# A nanobody against the carrier domain of gramicidin S synthase 1

The binder covers a patch of helices and adjoining loops on the carrier domain of gramicidin S synthase 1, from Brevibacillus brevis. All structures here are models, and the effects on binding are estimates that no experiment has checked.

Target sequence: APRNEIEETLVTIWQDVLGIEKIGIKDNFYALGGDSIKAIQVAARLHSYQLKLETKDLLKYPTIDQLVHYIKDSK

Starting nanobody: QVQLQESGGGLVQPGGSLRLSCAASGTIDSIDNAGWYRQAPGKERELVASIFEYGNIDYAESVEGRFTISRDNVKNTLYLQMNSLKPEDTAMYYCRDFDTDSWGQGTQVTVSS

This is the structural model for those sequences.
Amino acid sequence: APRNEIEETLVTIWQDVLGIEKIGIKDNFYALGGDSIKAIQVAARLHSYQLKLETKDLLKYPTIDQLVHYIKDSK
Amino acid sequence: QVQLQESGGGLVQPGGSLRLSCAASGTIDSIDNAGWYRQAPGKERELVASIFEYGNIDYAESVEGRFTISRDNVKNTLYLQMNSLKPEDTAMYYCRDFDTDSWGQGTQVTVSS
């Protein structure tokens, strides 16, 4: 799948879970108000798109651009 | 079960430096994914610096170039070196462990002439 499709999906999910409209792909999840509960919500939302993510992966890849690389590589 | 204790705050003149420490204890293997937050009176708590086990380090724009986050995994301690301090840096500073969502009780930093 095109990288932009996964990136757009992550932006939408983060907007919904974090409750903010402006999300940059280099923004840090925890700087935007992320926590372990919201990380669970992000992982659950991605599962509905058949994309695997564990909550601890947001500690490894706390920005969307890093997550996109990880998700594409894990396919 | 995880305890975080900040220290190193105090009163300092503009342009001065302080080094904050956050000692982690309890059921914690290491302080690998953590950050420093601050809260000024009447303001929301904000993340000013974060460090992650896989190499990411991030700073708020207002402190970039002046603050340096680091850690010592032998001592299980997180540090914040604060240089070129300004009155607007006055706040209660808290450390947070992202793995456990644990917070310290805070250390006050006051920058005034």
């Amino acid at each position: 799948a095109p990288r932009n499709e996964i990136e757009e999906t992550l932006v939408t999910i983060w907007q919904d879970v974090l409750g903010i409209e402006k999300i940059g792909i280099k923004d840090n999840f925890y700087a935007l108000g992320g926590d372990s509960i919201k990380a669970i919500q992000v992982a659950a939302r991605l599962h509905s798109y058949q994309l695997k993510l564990e909550t601890k992966d947001l500690l490894k890849y706390p920005t969307i651009d890093q997550l996109v690389h990880y998700i594409k590589d894990s396919k | 079960q995880v305890q975080l204790q900040e220290s190193g705050g105090g009163l300092v003149q503009p342009g001065g430096s302080l080094r904050l420490s956050c000692a982690a204890s309890g059921t914690i293997d290491s302080i690998d994914n953590a950050g420093w937050y601050r809260q000024a009176p009447g303001k929301e708590r904000e993340l000013v610096a974060s460090i992650f086990e896989y190499g990411n380090i991030d700073y708020a724009e207002s402190v970039e170039g002046r603050f340096t986050i680091s850690r010592d995994n032998v001592k299980n301690t997180l540090y914040l070196q604060m240089n070129s301090l300004k009155p607007e840096d006055t706040a209660m500073y808290y450390c947070r462990d992202f793995d456990t969502d644990s917070w310290g009780q805070g250390t006050q930093v006051t920058v005034s002439s």

Residues are numbered sequentially along each chain, not by an antibody scheme. At the start, the binder's CDR1 touches target Leu59, CDR2 spans target Asn28, Tyr30, Leu59, Lys60, Pro62 and Gln66, and CDR3 meets target Tyr30, Gly34, Ser36 and Leu59. Each design makes one substitution in the current lead, the best binder so far, and is compared with it.

## CDR2, positions 50 to 54

Q: If the binder carried p.Tyr54Thr, would it bind the target more strongly?

A: Yes, binding is predicted to strengthen, and this design becomes the current lead. Threonine rests against target Lys60 as tyrosine does, and binder Glu53 now joins it there. The smaller side chain may let the loop settle closer to the lysine.

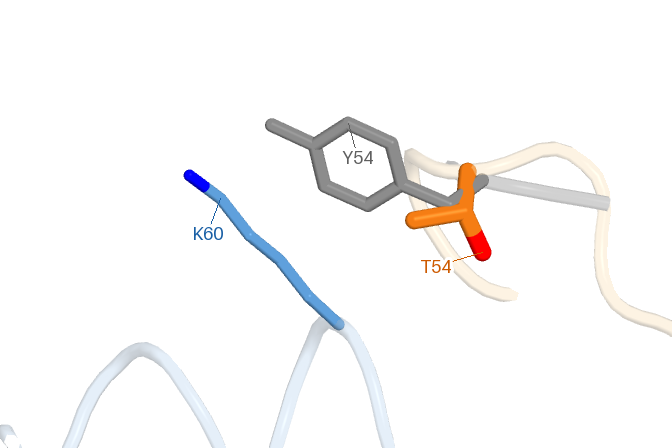
The p.Tyr54Thr substitution beside target Lys60, with the old side chain gray, the new one orange and target residues blue. These views use one predicted model apiece and draw its polar contacts as dashes; only those that persist from model to model count as bonds in the text.

Q: Would p.Glu53Asp in CDR2 disrupt binding?

A: Yes, modelled binding weakens, so Glu53 stays. Glutamate lies against target Lys60, whereas aspartate, with the same charge but one methylene fewer, finds no lasting contact. Binder Leu47 also loses target Tyr30, binder Phe52 loses target Leu59, and binder Asp101 comes near the like-charged target Asp35. Touching the lysine may matter more than simply offering a negative charge.

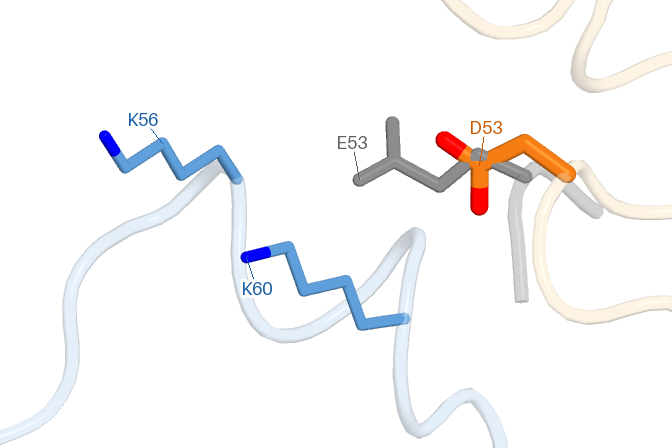
Close-up of p.Glu53Asp with target Lys56 and Lys60.

Q: If p.Ser50Ala were made in CDR2, would binding suffer?

A: Yes, it is predicted to suffer badly, and the lead keeps Ser50. The serine hydrogen-bonds to target Asn28, while the alanine variant cannot be placed reliably on the target. Alanine lacks only the hydroxyl, which suggests that this small polar group helps anchor the binder.

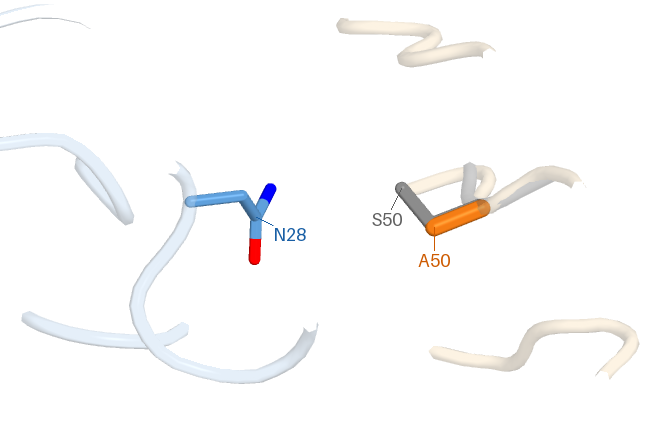
Close-up of p.Ser50Ala with target Asn28.

Q: True or false: compared with the current lead, p.Phe52Gln in CDR2 changes binding very little.

A: True, according to the prediction, and Phe52 is retained. Its ring sits among target Tyr30, Leu59 and Pro62. Glutamine keeps the Pro62 contact and hydrogen-bonds to the Leu59 backbone. Binder Thr54 gains target Tyr61, while binder Leu47 loses target Tyr30. The new polar bond may offset the lost hydrophobic contact.

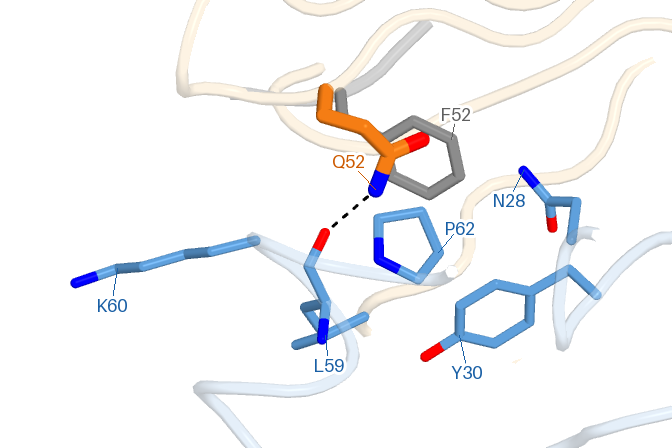
Close-up of p.Phe52Gln with target Asn28, Tyr30, Leu59, Lys60 and Pro62.

Q: For binding, is p.Phe52Val an upgrade or a downgrade?

A: A large predicted downgrade, so the lead is unchanged. The ring's contacts with target Tyr30, Leu59 and Pro62 give way to a model with no dependable binding position. Valine is hydrophobic but short and branched near the backbone. Since glutamine is tolerated, reach seems more important here than hydrophobicity alone.

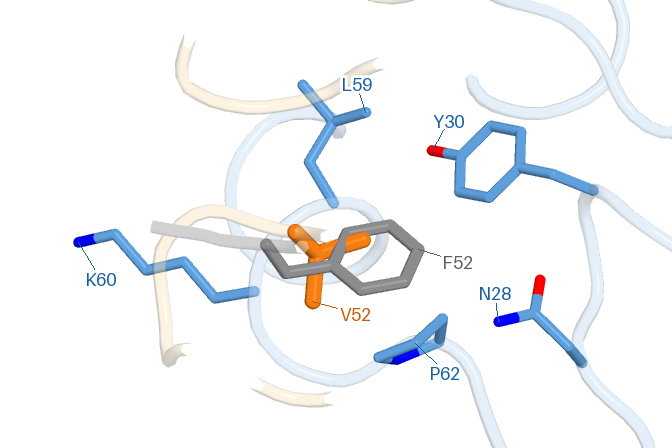
Close-up of p.Phe52Val with target Asn28, Tyr30, Leu59, Lys60 and Pro62.

## CDR3, positions 98 and 99

Q: A basic question: what does p.Phe98Gly do to affinity?

A: It sharply reduces predicted affinity, and Phe98 stays. The binder's ring leans on target Tyr30, and with glycine no convincing complex emerges. Glycine removes that aromatic contact and adds backbone flexibility, either of which could be responsible.

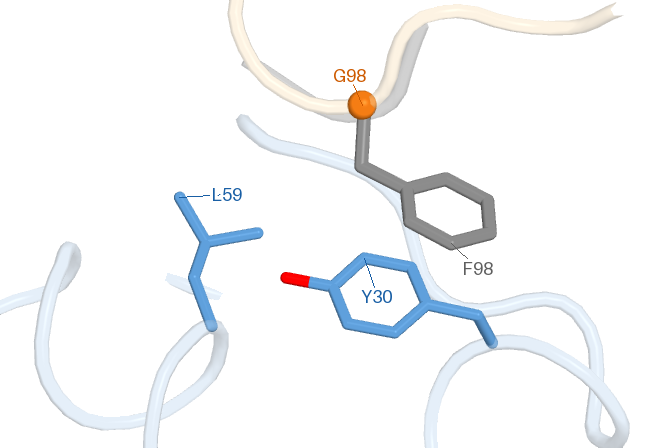
The p.Phe98Gly variant laid onto the earlier design's pose, with target Tyr30 and Leu59.

Q: With p.Phe98Gln, would binding get stronger?

A: No, it is expected to become far weaker, and the substitution is dropped. Replacing the ring beside target Tyr30 again leaves the binder's placement uncertain. Glutamine has length and lacks glycine's backbone freedom, so the two results together point to a need for a broad nonpolar face.

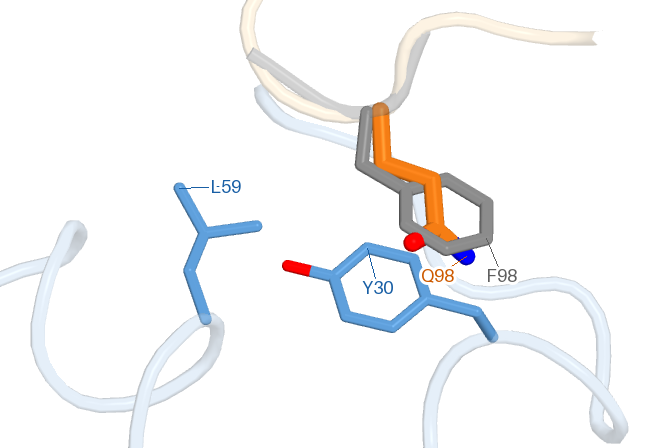
The p.Phe98Gln variant laid onto the earlier design's pose, with target Tyr30 and Leu59.

Q: Would p.Asp99Val disrupt binding?

A: No, modelled binding looks undisturbed, and the lead keeps Asp99. Both side chains only graze target Leu59. Exchanging a charge for a hydrophobic group probably matters little with so slight a contact.

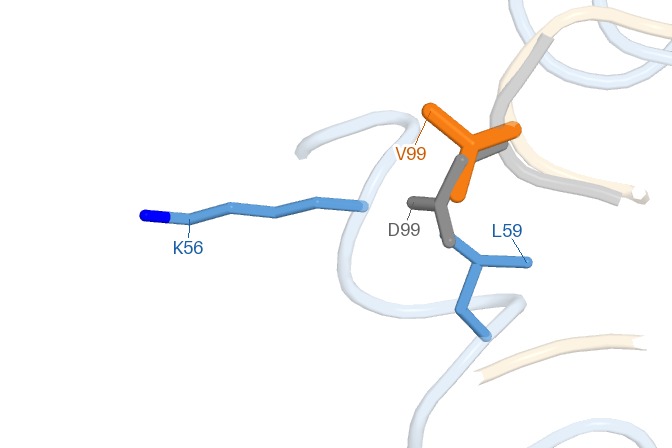
Close-up of p.Asp99Val with target Lys56 and Leu59.

## CDR2, positions 53 and 56

Q: If p.Asn56Phe were made, would binding suffer?

A: No, predicted binding improves greatly, making this design the current lead. Asparagine hydrogen-bonds to target Gln66, whereas phenylalanine lies across target Pro62 and Thr63. Binder Thr54 gains a hydrogen bond to the target's Lys60 backbone, while framework Tyr37 of the binder loses one to the target's Tyr30 backbone. Aromatic rings often stack well on proline, and covering this surface plausibly outweighs the lost bonds.

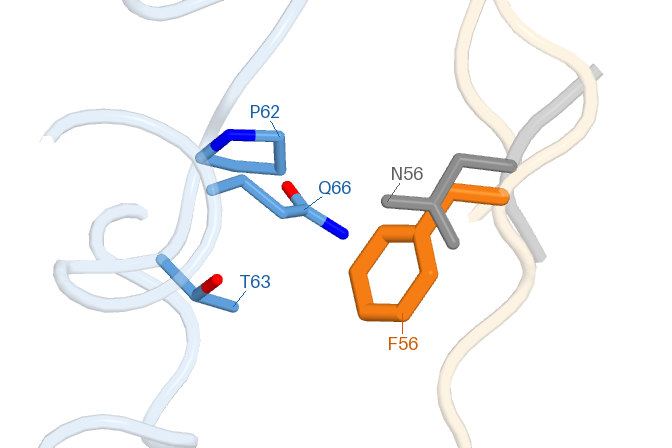
Close-up of p.Asn56Phe with target Pro62, Thr63 and Gln66.

Q: True or false: p.Glu53Tyr changes binding very little.

A: False; computed binding deteriorates markedly, so Glu53 remains. Tyrosine touches target Lys60 just as glutamate does, though binder Thr54 loses its bond to that residue's backbone. The ring may be awkward to accommodate, but the contacts do not clearly explain so large a drop.

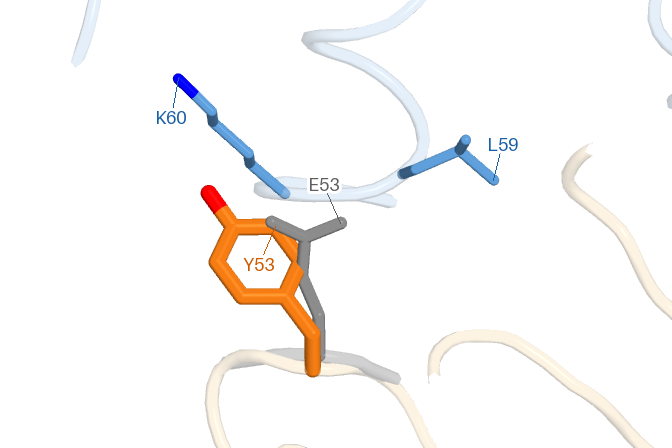
Close-up of p.Glu53Tyr with target Leu59 and Lys60.

Q: Is p.Phe56Tyr an upgrade or a downgrade?

A: Neither; it is a sideways move in predicted binding, and Phe56 stays. Both rings cover target Pro62 and Thr63. The shared aromatic face appears to do the work, with the hydroxyl adding no evident benefit.

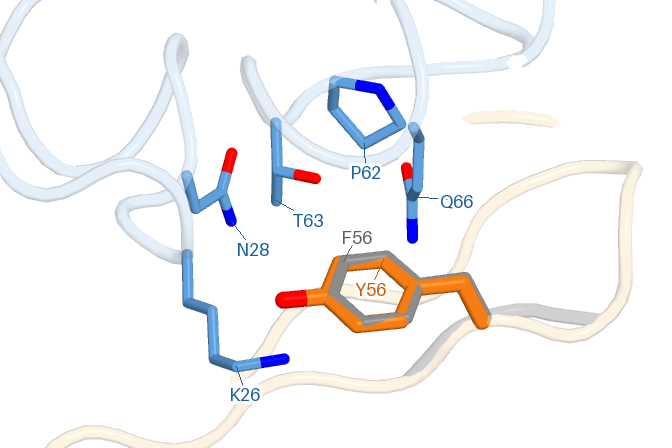
Close-up of p.Phe56Tyr with target Lys26, Asn28, Pro62, Thr63 and Gln66.

## CDR3, positions 96 and 101

Q: What does p.Asp101Gly do to affinity?

A: It lowers the expected affinity, so the lead keeps Asp101. The aspartate sits against target Ser36 and hydrogen-bonds to its side chain and backbone, despite the like charge of target Asp35 nearby. Glycine holds no stable contact, and binder Arg96 loses its bond to the target's Gly34 backbone. These bonds seem worth more than relief from the repulsion.

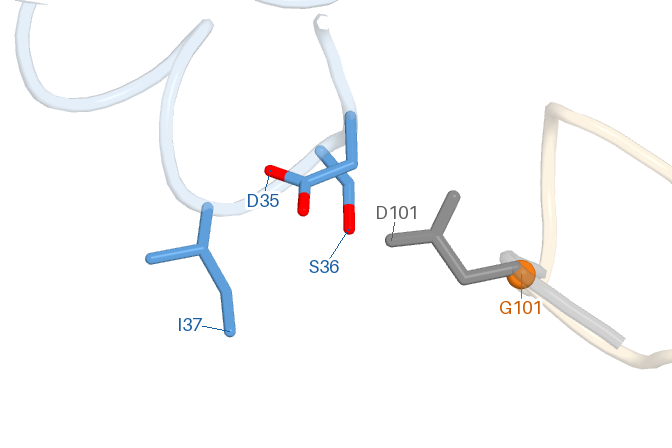
Close-up of p.Asp101Gly with target Asp35, Ser36 and Ile37.

Q: If the binder carried p.Arg96Pro, would binding strengthen?

A: No, it is predicted to weaken severely, and Arg96 is retained. Arginine hydrogen-bonds to the backbone of target Gly34, while the proline variant has no trustworthy docked arrangement. Proline cannot donate a hydrogen bond and may also distort the base of CDR3, and this design cannot separate those effects.

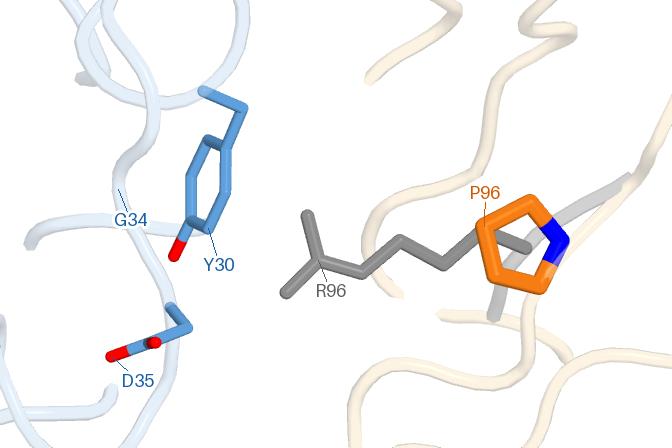
The p.Arg96Pro variant laid onto the earlier design's pose, with target Tyr30, Gly34 and Asp35.

## CDR1, position 33

Q: Would p.Asn33Ser disrupt binding?

A: No, it enhances modelled binding, and this design becomes the current lead. Serine keeps asparagine's contact with target Leu59 and adds a hydrogen bond to its backbone. Binder Tyr37 regains its bond to the target's Tyr30 backbone, binder Thr54 meets target Tyr61, and binder Asp99 settles against target Leu59, although binder Phe52 loses target Asn28. The shorter polar side chain may allow a snugger overall fit.

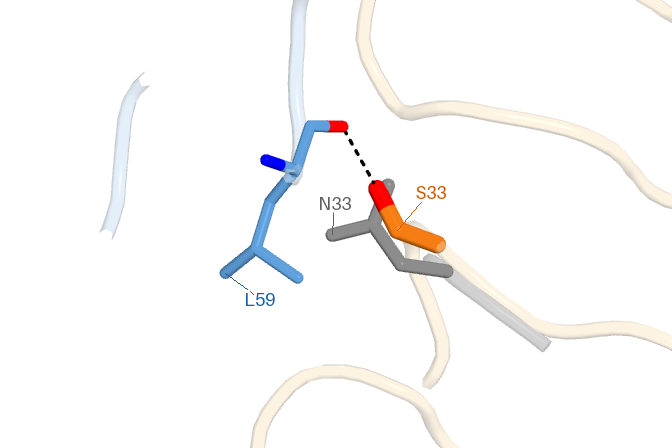
Close-up of p.Asn33Ser with target Leu59.

## CDR2, positions 53 to 58

Q: If p.Phe56Leu were made, would binding suffer?

A: Yes, predicted binding suffers, so Phe56 stays. In the current lead the ring spans target Pro62, Thr63 and Gln66, but leucine reaches only Pro62. Given that tyrosine serves about as well as phenylalanine, this surface seems to favor a wide, flat ring over a smaller branched hydrophobe.

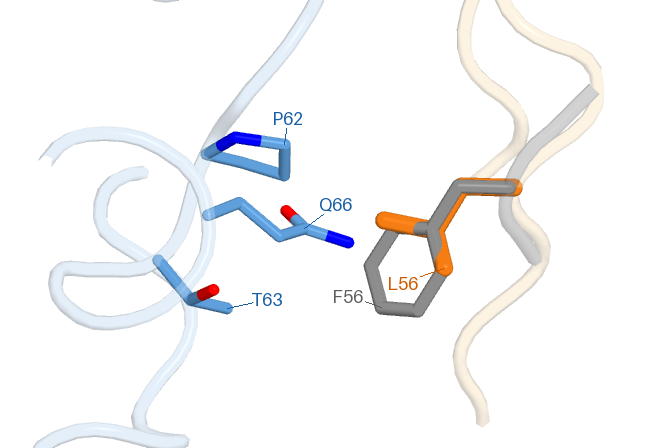
Close-up of p.Phe56Leu with target Pro62, Thr63 and Gln66.

Q: True or false: p.Glu53Pro changes binding very little.

A: True, as modelled, and the lead keeps Glu53. Proline still touches target Lys60. Binder Phe52 loses target Leu59 and binder Thr54 loses its bond to the target's Lys60 backbone, while binder Asp101 is no longer close to target Asp35. Negative charge at position 53 thus looks dispensable, and the lost Thr54 bond alone is unlikely to explain the tyrosine result. Contact with Lys60 without much bulk would fit all the variants tried.

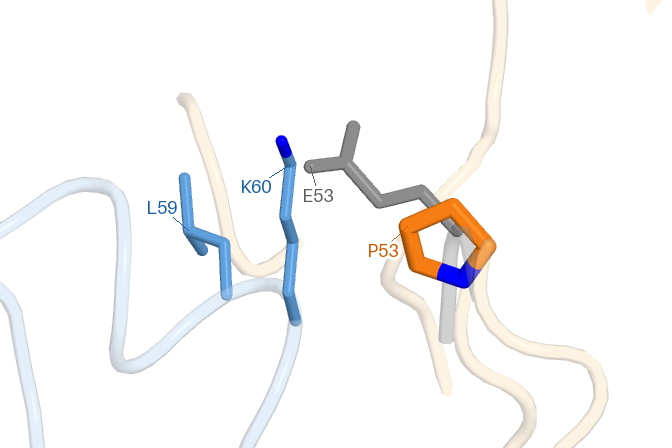
Close-up of p.Glu53Pro with target Leu59 and Lys60.

Q: Is p.Asp58Arg an upgrade or a downgrade?

A: A predicted downgrade, and Asp58 remains. Aspartate hydrogen-bonds to target Asn28, whereas the longer, positively charged arginine bonds to the backbone of target Lys26. The new bond apparently fails to compensate, which agrees with the importance of Asn28 suggested by the Ser50 result.

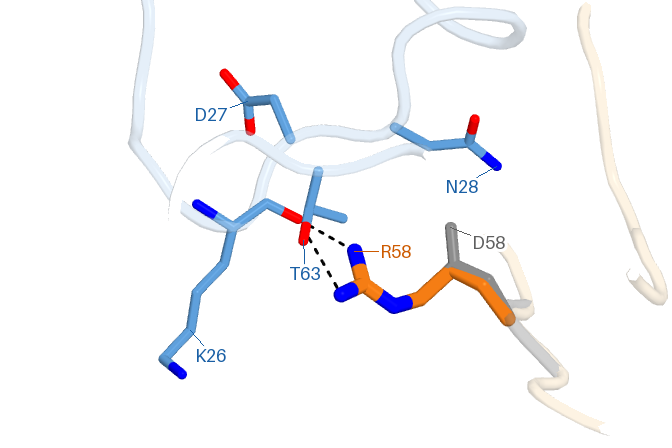
Close-up of p.Asp58Arg with target Lys26, Asp27, Asn28 and Thr63.

## The whole interface

The best design combines p.Tyr54Thr, p.Asn56Phe and p.Asn33Ser. It is predicted to bind far better than the starting nanobody, and its interface is modelled with confidence.

Final nanobody: QVQLQESGGGLVQPGGSLRLSCAASGTIDSIDSAGWYRQAPGKERELVASIFETGFIDYAESVEGRFTISRDNVKNTLYLQMNSLKPEDTAMYYCRDFDTDSWGQGTQVTVSS

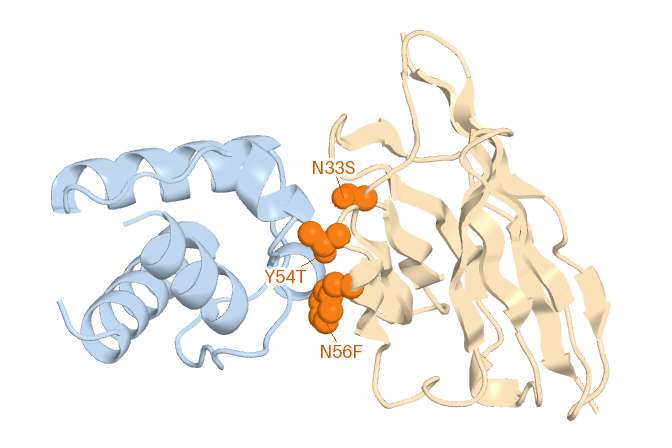
The final complex, with the target pale blue, the binder pale orange and side chains that differ from the start as orange spheres.

The predictions favor aromatic rings at two binder positions: Phe98 against target Tyr30, and phenylalanine or tyrosine at 56 over target Pro62 and Thr63. Binder position 52 needs enough reach for target Leu59 and Pro62, which phenylalanine or glutamine supplies.

Around these, the models favor well-placed polar groups. Binder Ser50 and Asp58 hold target Asn28, binder Arg96 and Asp101 engage target Gly34 and Ser36, and the small binder residues Ser33 and Thr54 bond to the backbone of target Leu59 and Lys60. Binder position 53 accepts glutamate or proline, and 99 tolerates valine.

The predictions argue against removing the binder's hydroxyl at 50 or its ring at 98, and against valine at 52, aspartate or tyrosine at 53, leucine at 56, arginine at 58, proline at 96 and glycine at 101.